The target is immunity protein 8 of a polymorphic toxin system from Streptosporangiaceae.

Target sequence: MSSFRWPDLEDGHGVADPAHACELLEMYVGPQSEPGEERFQLTVCTPSALAERLHHHPVLIGRHWLFVPELRPAEVGRWLSDRIAVLEAATWSELAAKIGRIGEWEFEDWLGGPEE

Starting nanobody, numbered sequentially along the chain: QVQLVESGGGLVQPGGSLRLSCAASGFTGVTFSDYIAGWFRQAPGQGLEAVAAISWNGGTPYYADSVKGRFTISRDNSKNTLYLQMNSLRAEDTAVYYCAAKPLRITPYSRSVIYWGQGTLVTVSS

The two are predicted to dock like this:
Amino acid sequence: MSSFRWPDLEDGHGVADPAHACELLEMYVGPQSEPGEERFQLTVCTPSALAERLHHHPVLIGRHWLFVPELRPAEVGRWLSDRIAVLEAATWSELAAKIGRIGEWEFEDWLGGPEE
Amino acid sequence: QVQLVESGGGLVQPGGSLRLSCAASGFTGVTFSDYIAGWFRQAPGQGLEAVAAISWNGGTPYYADSVKGRFTISRDNSKNTLYLQMNSLRAEDTAVYYCAAKPLRITPYSRSVIYWGQGTLVTVSS
């Protein structure tokens, strides 16, 4: 696990209200034996922020969401690091497929994705 | 409107090399570095096949098994250009090659849109 970025928080703002937040998270993960990292994206959202978004989008497909009672970026990063660290696979492509269950892989559906 | 224009296709002998280029333009509020870019191909009578893709900053390439070790994808974000270096070409590489770009940023409310070029023909023949 290499790094996490919160692209909308890097514009000079932290999380204004951790109990009511919904933010895009970028995870950069790559094989240890090779250069380069691939990006996986997910939406980290509190229940109150989800409720507000459902007012504007009455039906949401819940793929690649992470729900938290309060959005604490460092705690989210630690949890994701721990979750990814226990994933095992014979190849990077298989591991990326498992990570893709959490966050949307940047090449999802582009190169046939995890299932070919 | 995002526009992708391929160039560099042509006729080449087996074992030869070609370099494809893709010029990107027409971005609104974003730049080429805000896109994942890649190459697809379609041989006569066949479906579209992903050939290679590359991360937004050029650091992570991906290749179809059929081209690994022979093709190299790269990008120059300062020139809004994507490249495909094709070496050790074979007859089965004959196809129309398409440049494609996919927005980097996702939204949970809709699927990403892939933009396509018009294609450039590569013919590998004796």

All structures here are computed models of the target with its binder, and every binding outcome is a prediction, not a measurement.

## Step 1: L104F/I106L

The CDR3 substitutions L104F/I106L leave predicted binding about the same. Neither the starting nanobody nor this variant can be placed reliably on the target, so there are no contacts to compare. The start remains the incumbent.

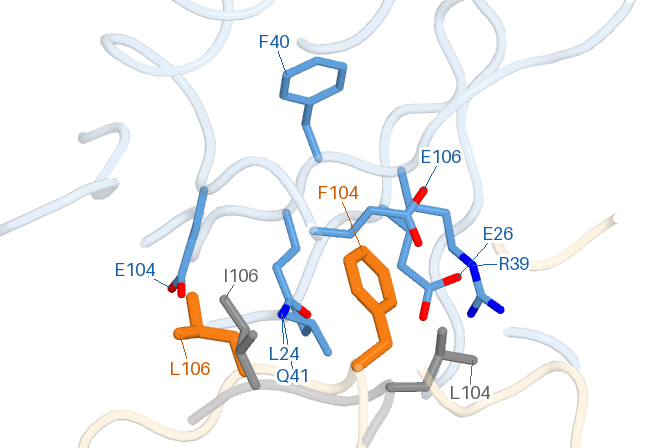
L104F/I106L near target L24, R39 and Q41, with old side chains in gray, new ones in orange and target residues in blue. These views use one predicted model apiece and draw its polar contacts as dashes; the text follows the consensus of the predictions, so the two can differ.

## Step 2: I36T/T60R

I36T/T60R is predicted to bind far better, and the complex now has a well-defined arrangement. In CDR1, T36 hydrogen-bonds to target E106 and rests against F107. In CDR2, R60 lies along the target's P31 to E38 stretch, forming salt bridges with E34 and E38 and a hydrogen bond to the P35 backbone. Both side chains suit their acidic surroundings, though this step cannot divide the credit. The variant becomes the incumbent.

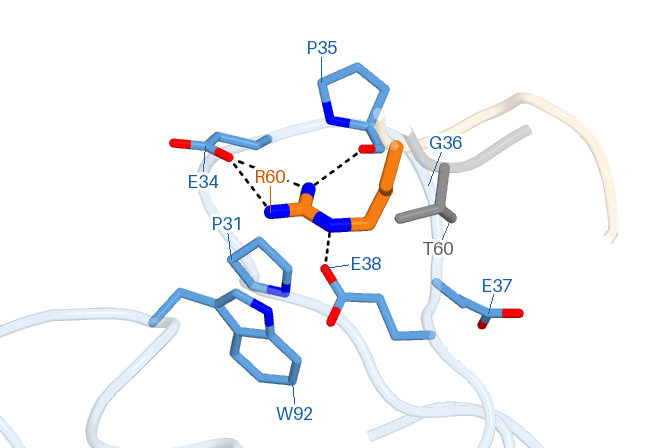
T60R beside target P31, E34, P35 and E38.

## Step 3: R105P/Y109F

R105P/Y109F, in CDR3, comes out level in the prediction. Proline keeps the backbone hydrogen bond to target Q41, gives up L24 and T43, and touches E104. F109 retains target R53 and L60 but loses C22 and W65. New contacts from binder L104 and S112 to target E104 may offset the losses. The incumbent stays.

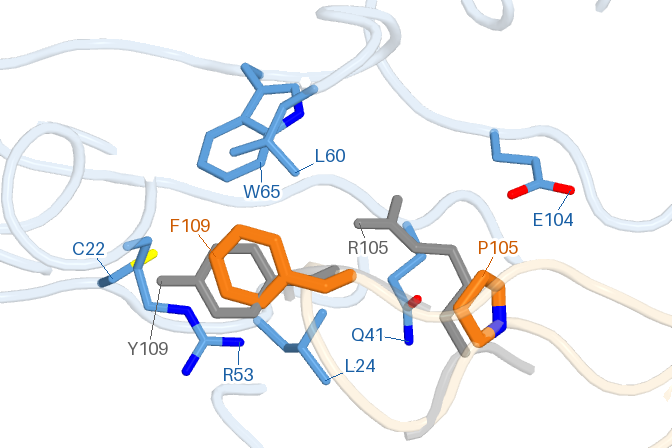
R105P/Y109F with target L24, Q41, R53, L60 and E104.

## Step 4: T36H/R60D

T36H/R60D brings a large predicted loss and is dropped. The model no longer settles on a binding arrangement. Aspartate would put negative charge where R60 pairs with target E34 and E38, and histidine may not fit threonine's place by target E106 and F107. Either could be responsible.

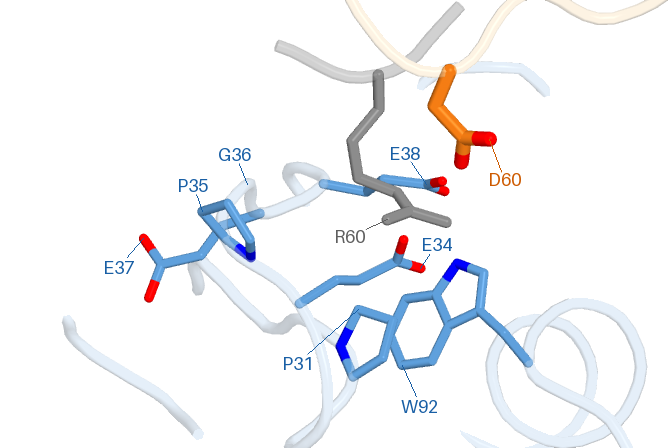
R60D with target E34, E37 and E38.

## Step 5: D34S/T36I

With D34S/T36I in CDR1, the nanobody is predicted to bind more weakly. Serine loses a marginal contact with target R39. Isoleucine sits against target E106, F107 and W110 but has no hydroxyl to bond with E106, and binder W56 loses contacts to target R39 and E106. The missing hydroxyl is a plausible cause, although it is not tested alone. Neither substitution is kept.

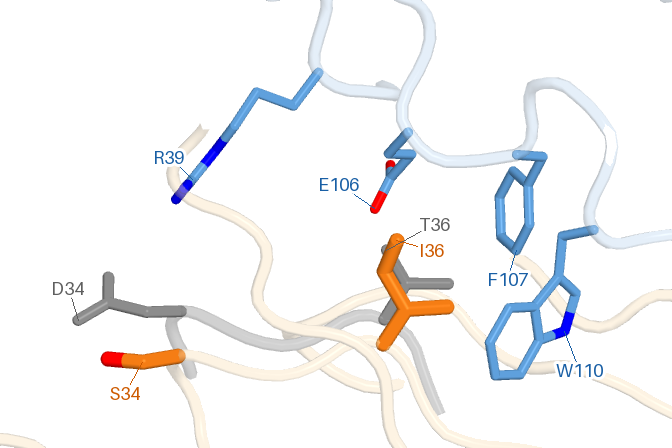
D34S/T36I near target R39, E106, F107 and W110.

## Step 6: Y62V/A100W

Y62V/A100W comes out behind in the prediction, so the incumbent stands. In CDR2, valine touches target F107 and W110 but gives up tyrosine's hydrogen bond to E38 and its contact with L111. In CDR3, tryptophan meets target W110 as alanine does, while binder F40 and K102 lose touch with that residue. The cost could reflect the lost tyrosine, crowding by the tryptophan, or both.

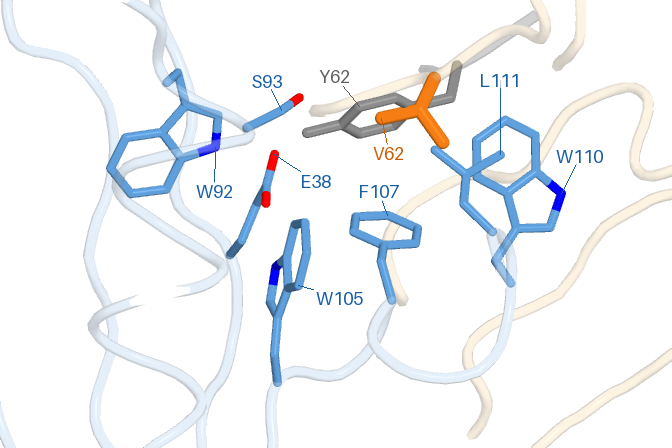
Y62V among target E38, F107, W110 and L111.

## Step 7: R60I

R60I alone is predicted to bind far worse and is set aside. No reliable placement emerges for this variant. A branched, uncharged side chain cannot reproduce arginine's salt bridges to target E34 and E38, which suggests that these help anchor the nanobody.

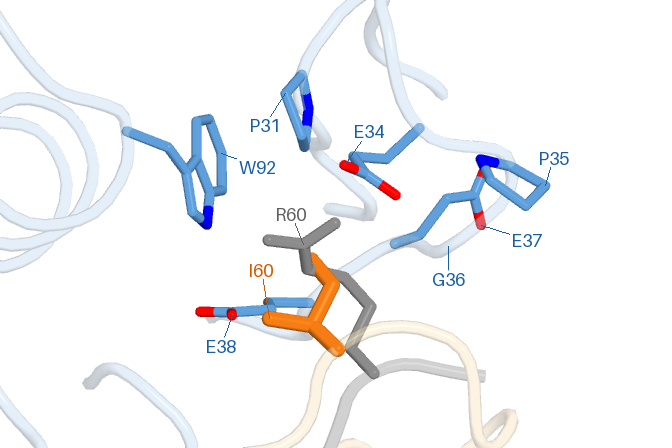
R60I next to target P31 and E34 through E38.

## Step 8: S55R

S55R, in CDR2, is expected to hurt binding greatly. The incumbent's serine lies against target F107, whereas with arginine the binding arrangement becomes uncertain. Although target glutamates are nearby, there is probably too little room for a long cation. Serine stays.

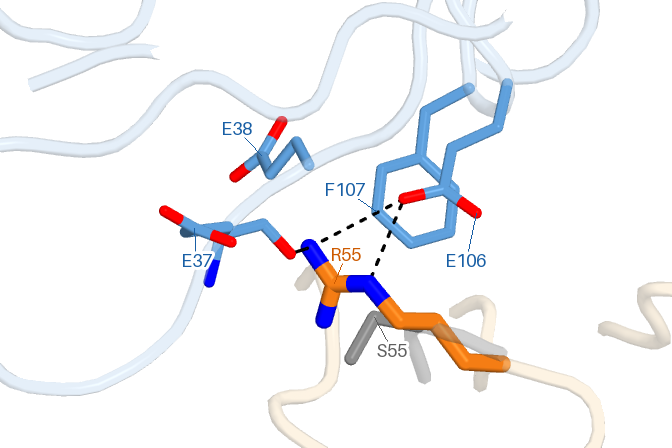
S55R with target E37, E38, E106 and F107.

## Step 9: Y35F

Y35F, in CDR1, is predicted to bind more tightly and joins the incumbent. The substitution removes a hydroxyl and keeps the aromatic ring. Neither residue makes a lasting contact with the target, so the contacts do not explain the gain.

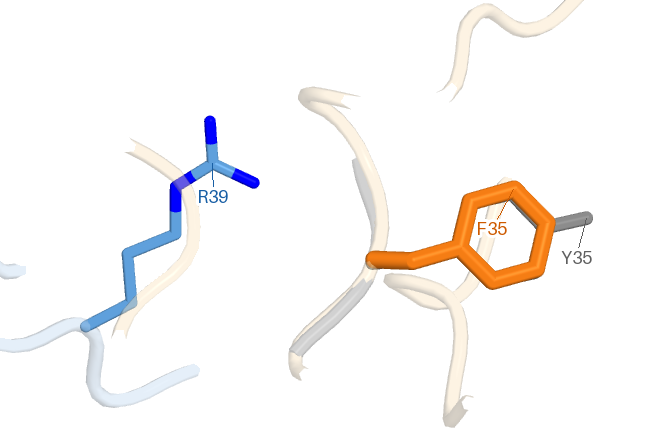
Y35F shown with target R39.

## Step 10: Y109F

Y109F on its own makes no appreciable difference to the prediction. Either ring nestles against target C22, R53 and W65, suggesting that the hydroxyl adds little at this patch. The incumbent keeps tyrosine.

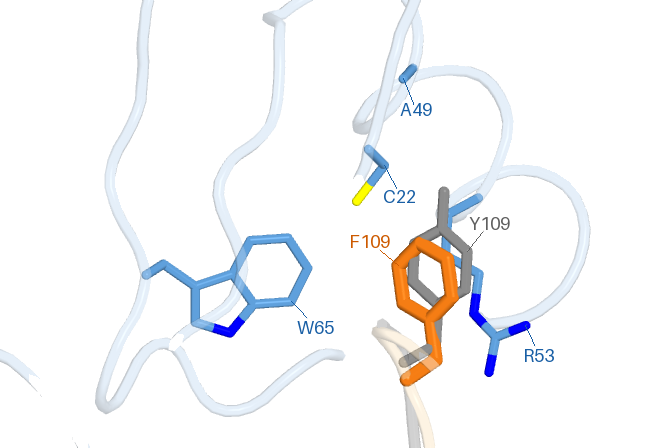
Y109F beside target C22, A49, R53 and W65.

## Step 11: R60L

R60L falls far behind in the prediction and is discarded. Leucine still covers target P31, G36, E37 and E38, but the salt bridges and the hydrogen bond to the P35 backbone disappear. Binder A50 and P108 also lose target L111 and L24, respectively. Covering this loop seems insufficient without arginine's charge and hydrogen-bond donors.

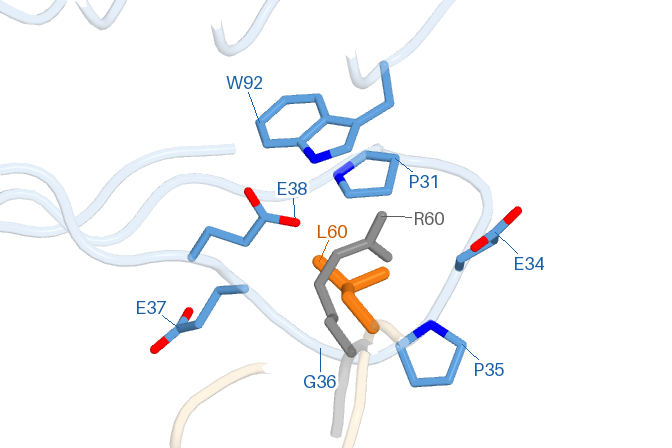
R60L with target P31, E34, G36, E37 and E38.

## Step 12: R60N

R60N is predicted to bind worse, so arginine stays. Asparagine touches target E38 and hydrogen-bonds to the E37 backbone, but forms no salt bridges, and binder A50 and P108 lose the same contacts as in step 11. Keeping a polar link to the loop may be why it costs less than leucine or isoleucine.

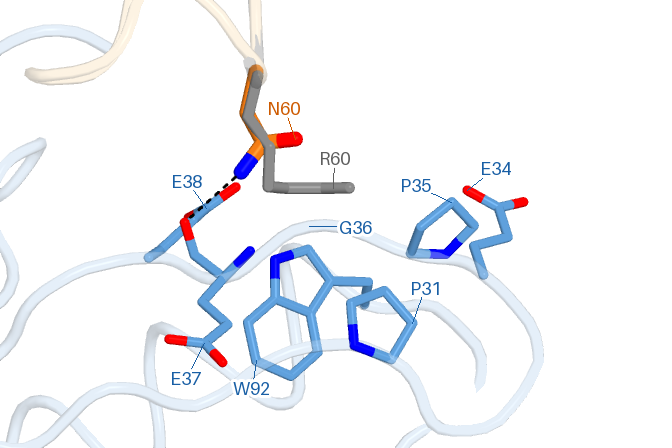
R60N alongside target E34, E37 and E38.

## Step 13: A53F/S55W

A large predicted loss follows A53F/S55W in CDR2. Both small residues of the incumbent sit against target F107, and the aromatic replacements leave no dependable model of the complex. Crowding is the likely reason, though it cannot be assigned to either position. The pair is dropped.

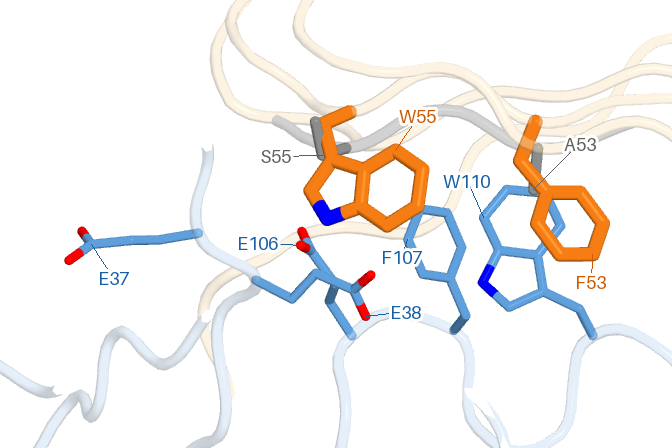
A53F/S55W near target E106, F107 and W110.

## Step 14: S55F/R105T

S55F/R105T is predicted to bind much more weakly and is not kept. In the incumbent, S55 touches target F107 and R105 engages target L24, Q41, T43 and E104; the variant cannot be positioned with confidence. Position 105 tolerates proline in step 3, while enlarging S55 accompanies large losses in steps 8 and 13, so S55F is the likelier, though unproven, cause.

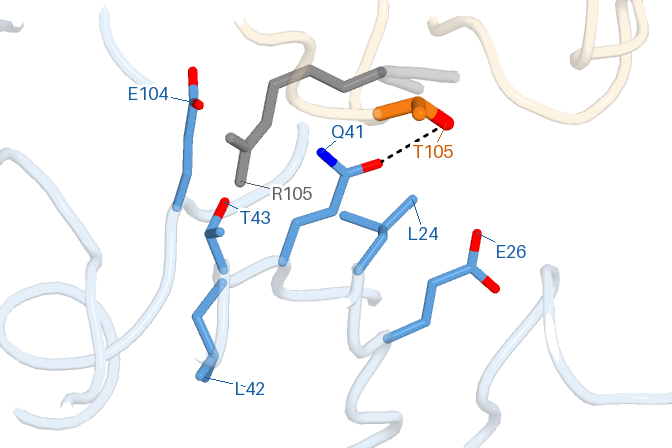
R105T with target L24, Q41, T43 and E104.

## Step 15: R105Y

Predicted binding is essentially unchanged by R105Y. Tyrosine keeps the contact with target L24 and a backbone hydrogen bond to Q41, loses T43, and replaces the E104 salt bridge with a hydrogen bond. Binder K102 gains contacts to target E106, and a backbone bond to target R39 shifts from binder S33 to D34. Positive charge appears optional at position 105. The incumbent holds.

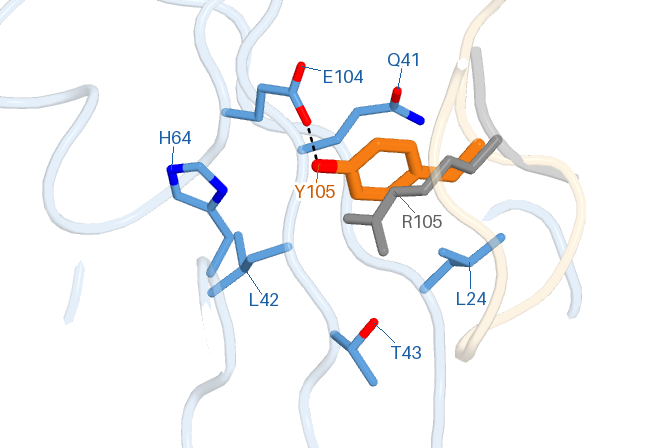
R105Y among target L24, Q41, T43 and E104.

## Step 16: W56Y/Y109F

W56Y/Y109F roughly ties with the incumbent in the prediction and is not carried forward. In CDR2, Y56 still leans on target Y28 and R39, with a hydrogen bond to E37 in place of the backbone bond to E106. F109 keeps its neighbors and adds target L60. Both sites seem to accept a different aromatic ring.

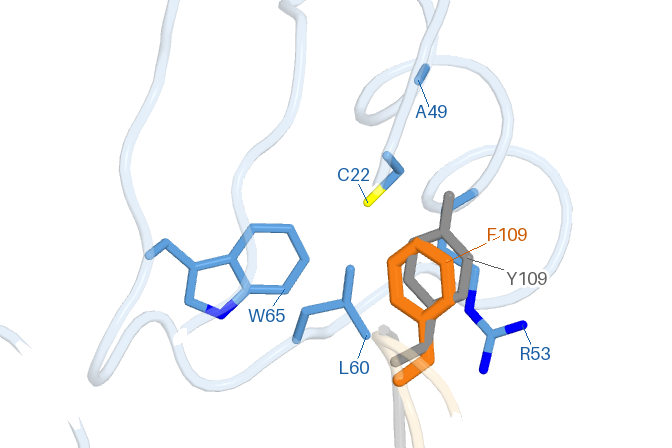
Y109F with target C22, R53, L60 and W65.

## Step 17: L104A

L104A, in CDR3, is expected to hurt binding severely, and leucine is retained. Leucine lies across target R39 and Q41, while alanine's side chain reaches only R39. A backbone hydrogen bond to target Q41 moves from binder R105 to A104, and binder I106 gains contact with target L24 and Q41. This suggests that the loop shifts without leucine's bulk and that its new contacts do not compensate.

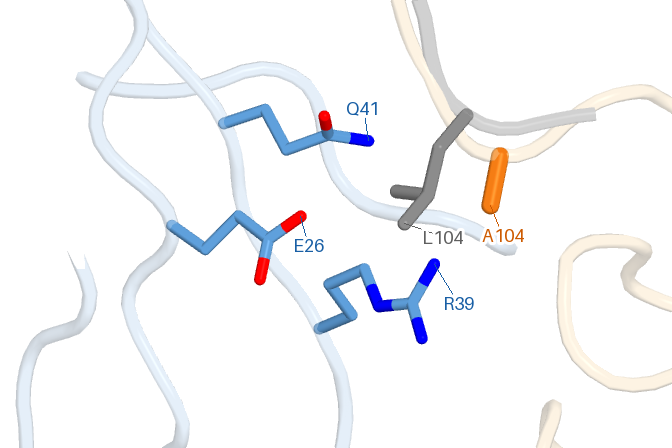
L104A beside target E26, R39 and Q41.

## Step 18: P61T

P61T, in CDR2, comes out ahead in the prediction and becomes the incumbent. Neither residue engages the target consistently, but other contacts change. Binder T36 gains a hydrogen bond to target R39, and binder D34 replaces S33 as a backbone partner of that residue. Binder A50 moves from target L111 to W110, which binder A100 leaves. Removing proline's backbone constraint may let the interface settle differently.

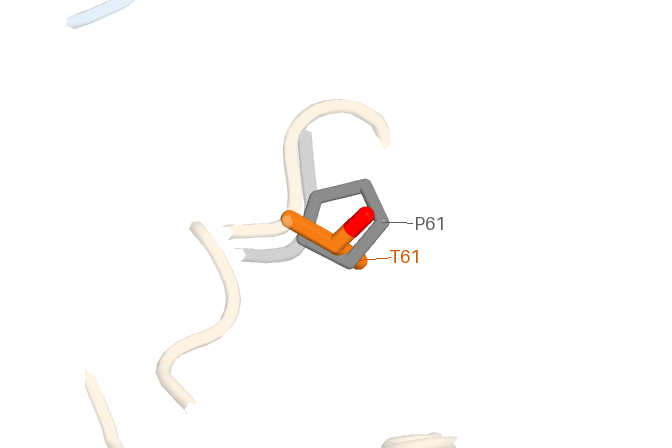
P61T, with no target residue close enough to be drawn.

## The resulting design

The best design overall carries Y35F/I36T/T60R/P61T and is predicted to bind far better than the start, with a confidently modeled interface.

Final sequence: QVQLVESGGGLVQPGGSLRLSCAASGFTGVTFSDFTAGWFRQAPGQGLEAVAAISWNGGRTYYADSVKGRFTISRDNSKNTLYLQMNSLRAEDTAVYYCAAKPLRITPYSRSVIYWGQGTLVTVSS

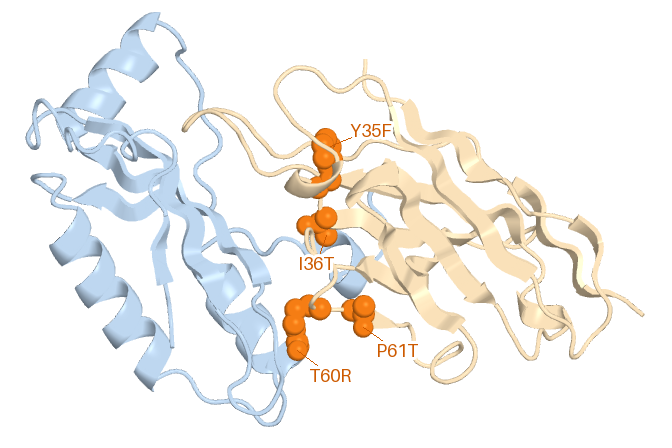
The whole final complex, with the target in pale blue, the binder in pale orange and side chains that differ from the start as orange spheres.

## What this target wants from a binder

The predictions most clearly favor arginine at binder position 60, where it reaches target E34 and E38 and the backbone between them. Around target E106, F107 and W110, they favor small binder residues (T36, A53 and S55) flanked by Y62, although only S55 among these is tested alone. In CDR3, they favor leucine's bulk at position 104, against target R39 and Q41. Binder F35 and T61 are also preferred, apparently for indirect reasons.

There is more latitude at binder position 105, where the tolerated residues all keep a backbone hydrogen bond to target Q41, and at 56 and 109, where the aromatic exchanges tried are neutral. The predictions argue against hydrophobic, acidic or shorter polar residues at 60, bulky residues at 55, and trimming 104 to alanine.